# Antibody Fv mutations against a bacterial four helix bundle protein

The target, a bacterial four helix bundle protein: MIKTNSQLSTVHSQLNKGPLWTKSFAFALRVVKLAKYLQEEKREFVLSKQVLRSGTAIGALVREAEHAQSKADFISKMSIALKEANETDYWLDLLHQSGYLTQESYHSIHPDMQELLKLLVAIVKTSRESLHAK

The starting Fv, with its heavy and light chains each numbered sequentially: VH: EVQLVQSGAEVKKPGESLKISCKGSGYNFATSWVGWVRQMPGKGLEWMGMILPVAGTTRYSPSFQGQVTISADKSITTAYLQWSSLKASDTAMYYCARLLDDFGQIGFDPWGQGTLVTVSS VL: DIVMTQTPLSSPVTLGQPASISCRSSQSLQISDGDNRLSWLQQRPGQPPRLLIYKASTRFSGVPDRFSGSGAGTDFTLKISRVEAEDVGVYYCMQSYQRPYTFGGGTKVEIK

Computed backbone of the complex, before any changes:
Amino acid sequence: MIKTNSQLSTVHSQLNKGPLWTKSFAFALRVVKLAKYLQEEKREFVLSKQVLRSGTAIGALVREAEHAQSKADFISKMSIALKEANETDYWLDLLHQSGYLTQESYHSIHPDMQELLKLLVAIVKTSRESLHAK
Amino acid sequence: EVQLVQSGAEVKKPGESLKISCKGSGYNFATSWVGWVRQMPGKGLEWMGMILPVAGTTRYSPSFQGQVTISADKSITTAYLQWSSLKASDTAMYYCARLLDDFGQIGFDPWGQGTLVTVSS
Amino acid sequence: DIVMTQTPLSSPVTLGQPASISCRSSQSLQISDGDNRLSWLQQRPGQPPRLLIYKASTRFSGVPDRFSGSGAGTDFTLKISRVEAEDVGVYYCMQSYQRPYTFGGGTKVEIK
């Protein structure tokens, strides 16, 4: 069942105007542009769909977590977002190593990916610690 | 149409602060990089840095890192270039320009009309 | 940083005659698919720059076909087949291969 209103409210409050909420959406917009570039200029239609799905899923899961039914549900959604971020990092590396992304294009987006990974790891860790402290 | 409109000319003294603006219209401002370019009197063009407004992400030329602050307010589709303490050597024309392709990095269009900054004692 | 070297510094040209501007980069601007991250800008007197050519040879929308770009790797050329009075100004090459983005020193085209 749902956690206390104050625990859920605090978690939602930290998400709404925080770096994770803002940066996950900004990253999703960049991934949309990346996918268009791969499809239109590189004529790459398979890996581009993979990076698009996983890269946009991060922000979608962050938005879903605003309506989490418990702290455990919130951690579950954030853990899935973290999985999607790791998958996206893999697709970016693969696109780079296979020659679809230049080193310069990869360095344009890879720091944004790393920043999201760090935020998601921290959020999941902090939320798990808060749950165990009860 | 796609436009970048800059704030008007400035006459300042050394040590004063300054914030000049670049307002974009006719395109998705938040998802396009806005760059700043300096042209010293009688000289060529120098890329200073750029910002992606949706994320607030900035990238500076090493020559300008720590010398200026680039910022944006996507709610009013405006980018800014700011000095905390102007020097006489900051006298120049300053342009903003939109990067056409984030991943292609194929060039800048359009350019703003320029903002002349004159710094003299 | 990638150094961009333009020649000549000044190109006085008779109306209706061709002009040719050279740009050399200190390293290759060519990416793996063959595109070159090189653009050409025109700055008319008292005006901001405008984009003429991107990817070394692709004419930007609204640019007259008397402007053409060629070259690859480290050596690039902008040609104006028949110079008109409105073509007076300074022309810059610019690389967008890697940050910091850098410009050539400019070539002044003027009518003699």
């Amino acid at each position: 069942m749902i956690k206390t209103n104050s625990q859920l409210s605090t978690v939602h409050s930290q998400l709404n105007k925080g770096p994770l909420w803002t940066k996950s959406f900004a990253f999703a917009l960049r991934v949309v542009k990346l996918a268009k570039y791969l499809q239109e200029e590189k004529r790459e239609f398979v890996l581009s769909k993979q990076v698009l799905r996983s890269g946009t899923a991060i922000g979608a899961l962050v938005r879903e977590a605003e309506h989490a039914q418990s702290k455990a549900d919130f951690i579950s959604k954030m853990s899935i977002a973290l999985k999607e971020a790791n998958e996206t990092d893999y697709w970016l590396d693969l696109l780079h190593q296979s020659g679809y992304l230049t080193q310069e294009s990869y360095h344009s987006i890879h720091p944004d990916m790393q920043e999201l990974l760090k935020l998601l790891v921290a959020i999941v860790k902090t939320s798990r610690e808060s749950l165990h402290a009860k | 149409e796609v436009q970048l409109v800059q704030s008007g000319a400035e006459v300042k003294k050394p040590g004063e602060s300054l914030k000049i603006s670049c307002k974009g219209s006719g395109y998705n401002f938040a998802t396009s990089w806005v760059g700043w370019v300096r042209q010293m009197p009688g000289k060529g063009l120098e890329w200073m840095g750029m910002i992606l407004p949706v994320a607030g992400t900035t990238r500076y030329s090493p020559s300008f890192q720590g010398q200026v602050t680039i910022s944006a307010d996507k709610s009013i589709t405006t980018a800014y270039l700011q000095w905390s303490s102007l020097k006489a050597s900051d006298t120049a024309m300053y342009y903003c320009a939109r990067l056409l392709d984030d991943f292609g990095q194929i060039g800048f269009d359009p350019w703003g009309q320029g903002t002349l900054v004159t710094v003299s004692s | 940083d990638i150094v961009m070297t333009q020649t000549p510094l000044s190109s006085p040209v008779t109306l209706g005659q061709p002009a040719s501007i050279s740009c050399r980069s200190s390293q290759s601007l060519q990416i793996s698919d063959g595109d070159n991250r090189l653009s050409w800008l025109q700055q008319r007197p008292g005006q901001p720059p405008r984009l003429l050519i991107y990817k070394a040879s692709t004419r930007f929308s609204g640019v007259p076909d008397r402007f053409s770009g060629s070259g690859a790797g480290t050596d690039f050329t902008l040609k104006i087949s028949r110079v008109e009075a409105e073509d007076v100004g300074v022309y810059y090459c610019m690389q967008s291969y890697q940050r910091p983005y850098t410009f050539g020193g400019g070539t002044k085209v003027e009518i003699k």

Every structure and binding change described here comes from computational prediction, not from measurement.

## Heavy L52E

Heavy L52, in CDR-H2, rests against target R30. What happens when a glutamate takes its place beside that arginine?

Predicted binding is weaker, so the starting Fv remains the working design. The mutant cannot be placed reliably on the target, leaving its contacts unknown. Leucine may suit the hydrocarbon stretch of the arginine side chain, whereas glutamate would have to shed water with no guarantee of reaching the charged tip.

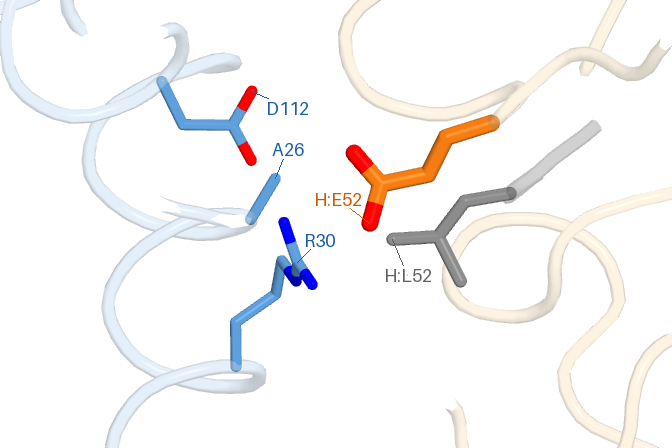
Heavy L52E, with the old side chain in gray, the new one in orange and target A26, R30 and D112 in blue. In every panel, a dashed line is a polar contact in that particular model; some don't hold up in repeat predictions, and the text doesn't count them.

## Heavy V54I

Heavy V54, also in CDR-H2, lies against target A26 and L29. Does the extra carbon of isoleucine matter on this nonpolar patch?

The mutant ranks about the same, and valine stays. Isoleucine keeps the contact with target A26 but not with L29. Both side chains are branched and hydrophobic, which probably lets them serve similarly here.

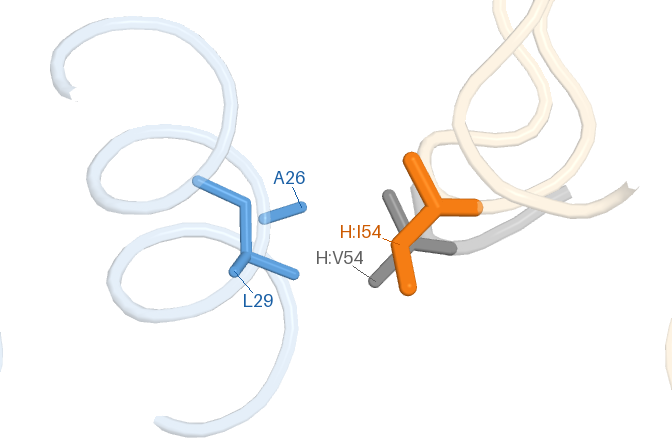
Heavy V54I beside target A26 and L29.

## Heavy F103K

In CDR-H3, heavy F103 nestles among target K33, L34, Y37 and I109, and its backbone forms a hydrogen bond with target S105. How does lysine fare here?

This mutation is predicted to destabilize the complex severely and is dropped. No dependable binding arrangement emerges. The likely problem is that a flexible, charged chain cannot replace a flat ring in largely nonpolar surroundings.

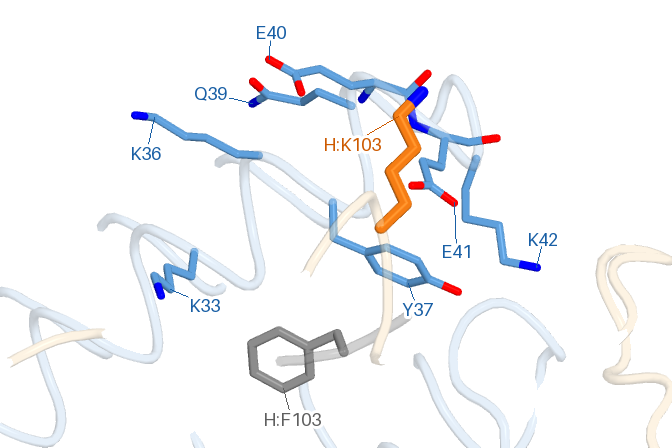
Heavy F103K laid onto the earlier design's pose, with target residues including K33, Y37 and E41.

## Heavy S32Y

Heavy S32, in CDR-H1, only grazes target K33. What does the much larger tyrosine do?

Predicted binding is stronger, and heavy S32Y joins the working design. The tyrosine lies against target K33. Lysine has a long hydrocarbon stem that an aromatic ring can cover, so the gain plausibly comes from surface that serine is too short to reach.

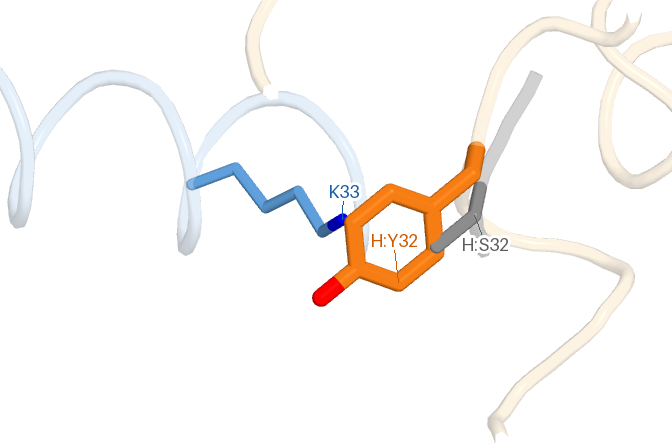
Heavy S32Y beside target K33.

## Light R99Q

Light R99, in CDR-L3, sits against target E104, forming a salt bridge with it and a hydrogen bond through its own backbone. Can neutral glutamine do the same job?

The mutant ranks worse, so arginine is kept. Glutamine makes only glancing contact with target E104, and the backbone hydrogen bond from heavy F103 to target S105 also disappears. Arginine's charge and reach appear to help hold this part of the interface together.

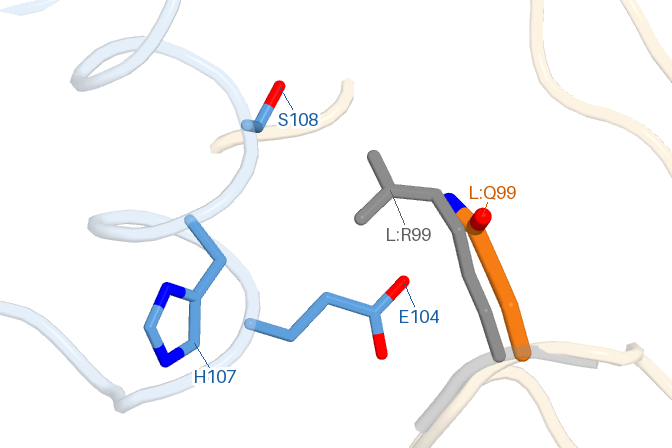
Light R99Q with target E104, H107 and S108.

## Light D33E

Light D33, in CDR-L1, touches target K42 and forms a salt bridge with it. What follows from lengthening the acid by one carbon?

Predicted binding is essentially unchanged, and the working design keeps aspartate. Glutamate has no consistent contact with the target. The salt bridge may therefore contribute little, as is common for charge pairs exposed to water.

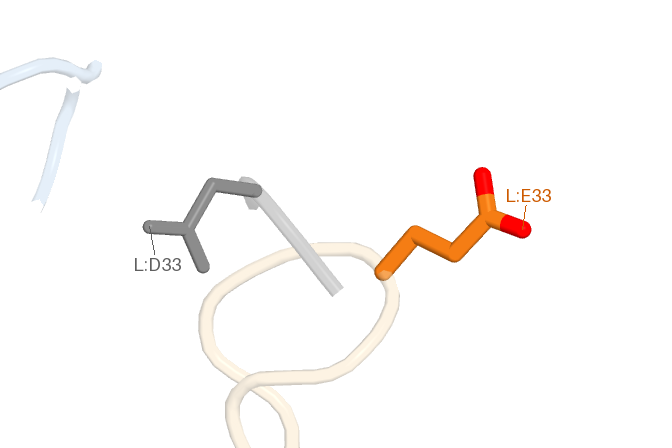
Light D33E, with the old binder laid onto the new pose and no target residue near enough to draw.

## Heavy A55Y

Heavy A55, in CDR-H2, lightly brushes target A26 and D112. How does the complex respond to a tyrosine here?

The mutant ranks far worse and is set aside. Its position on the target is too uncertain to assign contacts. Crowding is one possible cause, since a residue that makes little contact does not necessarily have room to grow.

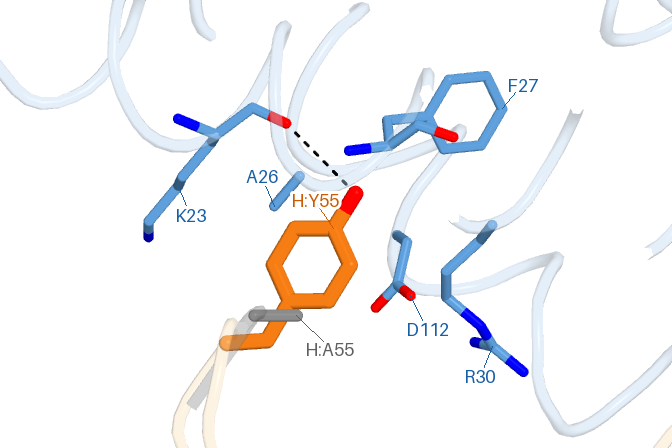
Heavy A55Y among target K23, A26, F27, R30 and D112.

## Heavy T31W

Heavy T31, in CDR-H1, leans on target L29, while its backbone forms a hydrogen bond with target K33. What does tryptophan change?

The mutation is predicted to destabilize the complex, so threonine stays. Tryptophan retains both interactions, and a salt bridge from heavy R59 to target D112, also seen in the starting Fv, reappears. These contacts do not explain the decline.

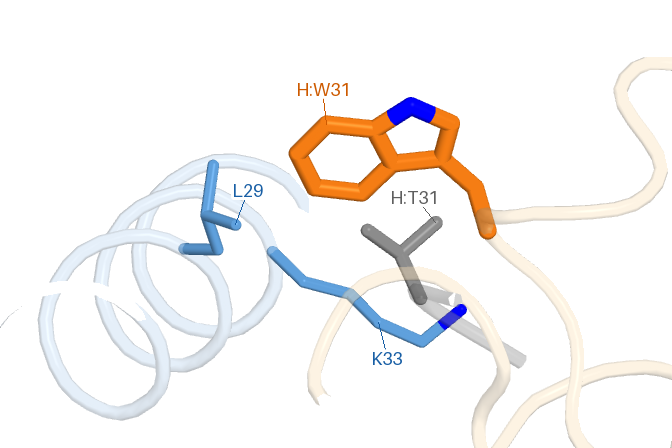
Heavy T31W beside target L29 and K33.

## Light R37Y

Light R37, in CDR-L1, makes marginal contact with target Y37 and T102. What comes of exchanging its charged side chain for tyrosine?

The mutant ranks better and becomes the working design, now heavy S32Y + light R37Y. The new ring settles against target T102, and heavy Q105 gains hydrogen bonds to target T102 and S105. The benefit may be partly indirect, with the light-chain tyrosine helping to position CDR-H3.

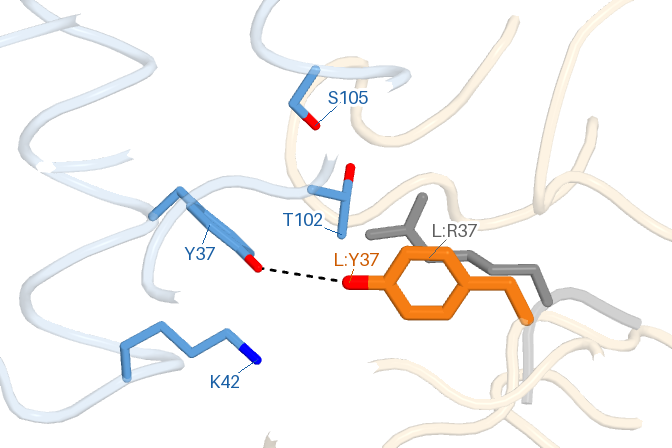
Light R37Y with target Y37, K42, T102 and S105.

## Heavy F103Y

Heavy F103 contacts target K33, L34, Y37 and I109, with a backbone hydrogen bond to target S105. What is the effect of adding a hydroxyl to its ring?

Predicted binding is much weaker, and phenylalanine is retained. Tyrosine preserves those contacts and adds hydrogen bonds to the backbone of target R30 and, through its own backbone, to target Y37. Meanwhile heavy T31 loses its hydrogen bond to target K33.

The contacts alone do not account for so large a drop. Perhaps the site fits phenylalanine so closely that burying a polar tip costs more than the new bonds return.

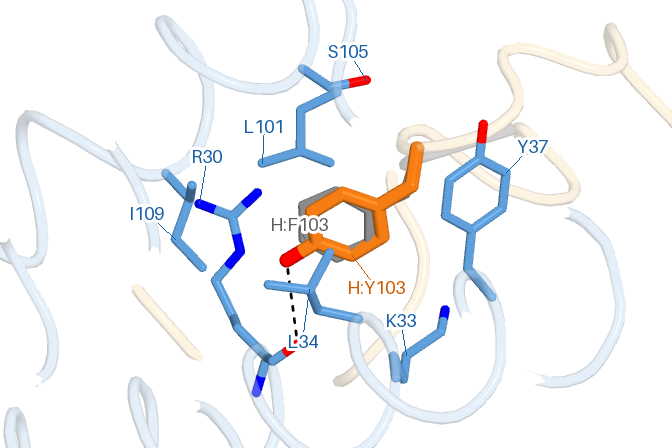
Heavy F103Y among target residues including R30, K33, L34, Y37 and I109.

## Light D35Y

Light D35, in CDR-L1, forms a salt bridge with target K42 but also lies near the negatively charged target E41. How does an uncharged tyrosine compare?

It is predicted to stabilize the complex, and light D35Y is added to the working design. The tyrosine only skims target E41, and the salt bridge is gone. Elsewhere, heavy F103 gains close contact with target S105, while heavy T31 loses touch with target L29. Relief of the repulsion between the acids may outweigh the lost charge pair.

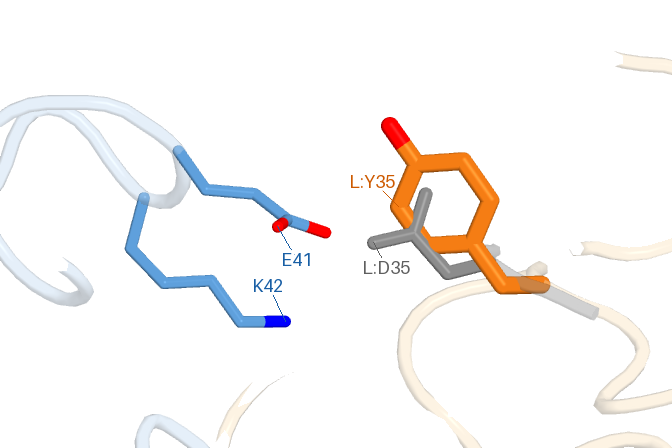
Light D35Y beside target E41 and K42.

## Heavy G104I

Heavy G104, in CDR-H3, is just within reach of target Y37 and E41. What happens when it acquires the branched side chain of isoleucine?

Predicted binding becomes far weaker, so glycine stays. The mutant has no trustworthy placement on the target. The loop may need glycine's small size, or a backbone conformation that isoleucine adopts poorly, to seat the neighboring heavy F103.

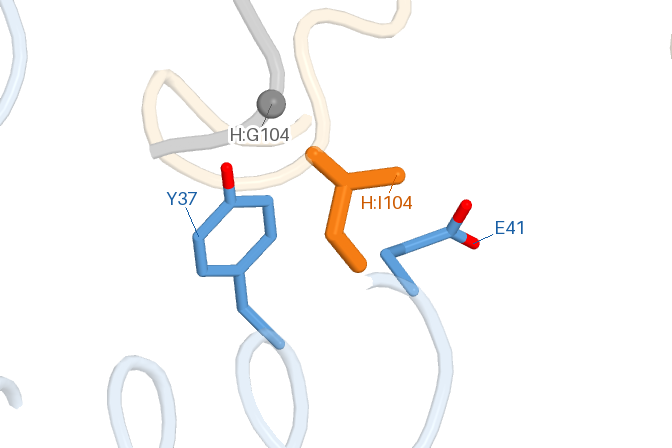
Heavy G104I beside target Y37 and E41.

## Heavy Q105D

Heavy Q105, in CDR-H3, forms hydrogen bonds with target T102 and S105 and rests against target T102 and E104. How does the shorter, acidic aspartate fare?

This mutant ranks worse and is not carried forward. The Fv is modelled in a different orientation, where aspartate forms a salt bridge with target R30 and a hydrogen bond with target S108. In the earlier arrangement it would probably be too short for glutamine's bonds and be repelled by target E104.

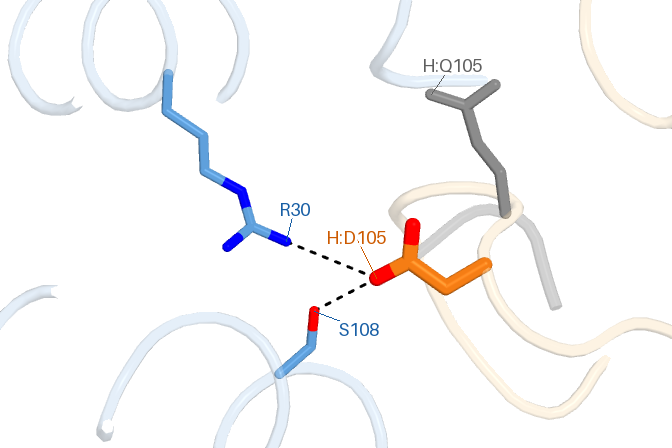
Heavy Q105D with target R30 and S108, the old binder laid onto the new pose.

## Heavy F103V

Heavy F103 now lies against target K33, L34, Y37, S105 and I109, and keeps its backbone hydrogen bond to S105. Can valine, nonpolar but smaller, fill the role?

The mutation is predicted to destabilize the complex greatly, leaving the working design unchanged. The Fv sits differently, and valine contacts only target K33 and Y37. Together with the lysine and tyrosine mutants, this suggests that the site needs both the shape and the nonpolar character of phenylalanine.

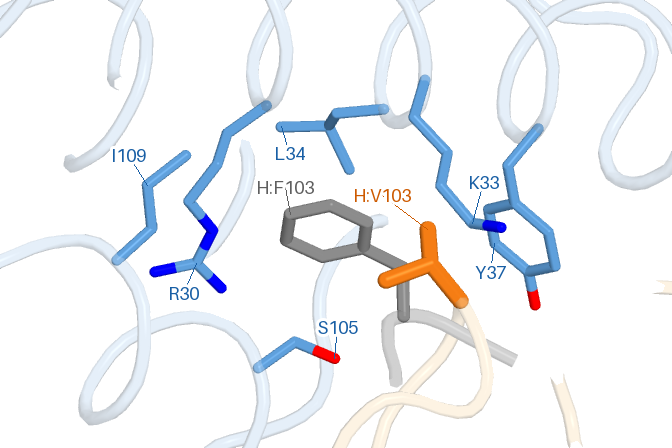
Heavy F103V among target R30, K33, L34, Y37, S105 and I109.

## Heavy S32Y + light R37Y + light D35Y

The best design overall carries these three mutations and ranks far better than the starting Fv, although confidence in its predicted interface is only moderate.

Its sequence: VH: EVQLVQSGAEVKKPGESLKISCKGSGYNFATYWVGWVRQMPGKGLEWMGMILPVAGTTRYSPSFQGQVTISADKSITTAYLQWSSLKASDTAMYYCARLLDDFGQIGFDPWGQGTLVTVSS VL: DIVMTQTPLSSPVTLGQPASISCRSSQSLQISDGYNYLSWLQQRPGQPPRLLIYKASTRFSGVPDRFSGSGAGTDFTLKISRVEAEDVGVYYCMQSYQRPYTFGGGTKVEIK

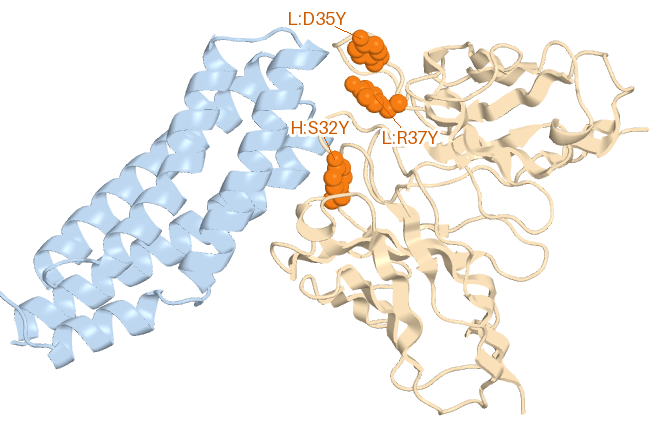
The final complex, with the target in pale blue, the Fv in pale orange and heavy S32Y + light R37Y + light D35Y as orange spheres.

## What this target wants from a binder

The predictions favor an interface centered on CDR-H3. Phenylalanine at heavy 103 fits among target K33, L34, Y37 and I109, with glycine beside it at heavy 104 and a neutral glutamine at heavy 105 bonding to target T102 and S105.

Around this core, they favor a nonpolar leucine at heavy 52 against target R30, a small residue at heavy 55 and a positive arginine at light 99 facing target E104. Tyrosine is preferred at heavy 32 near target K33, at light 37 near target T102, and at light 35, where it replaces an acid close to target E41. Heavy 54 and light 33 tolerate the conservative exchanges tried.

The predictions argue against adding bulk at heavy 31, 55 or 104, placing acids at heavy 52 or 105, removing the charge at light 99, and making heavy 103 charged, more polar or smaller.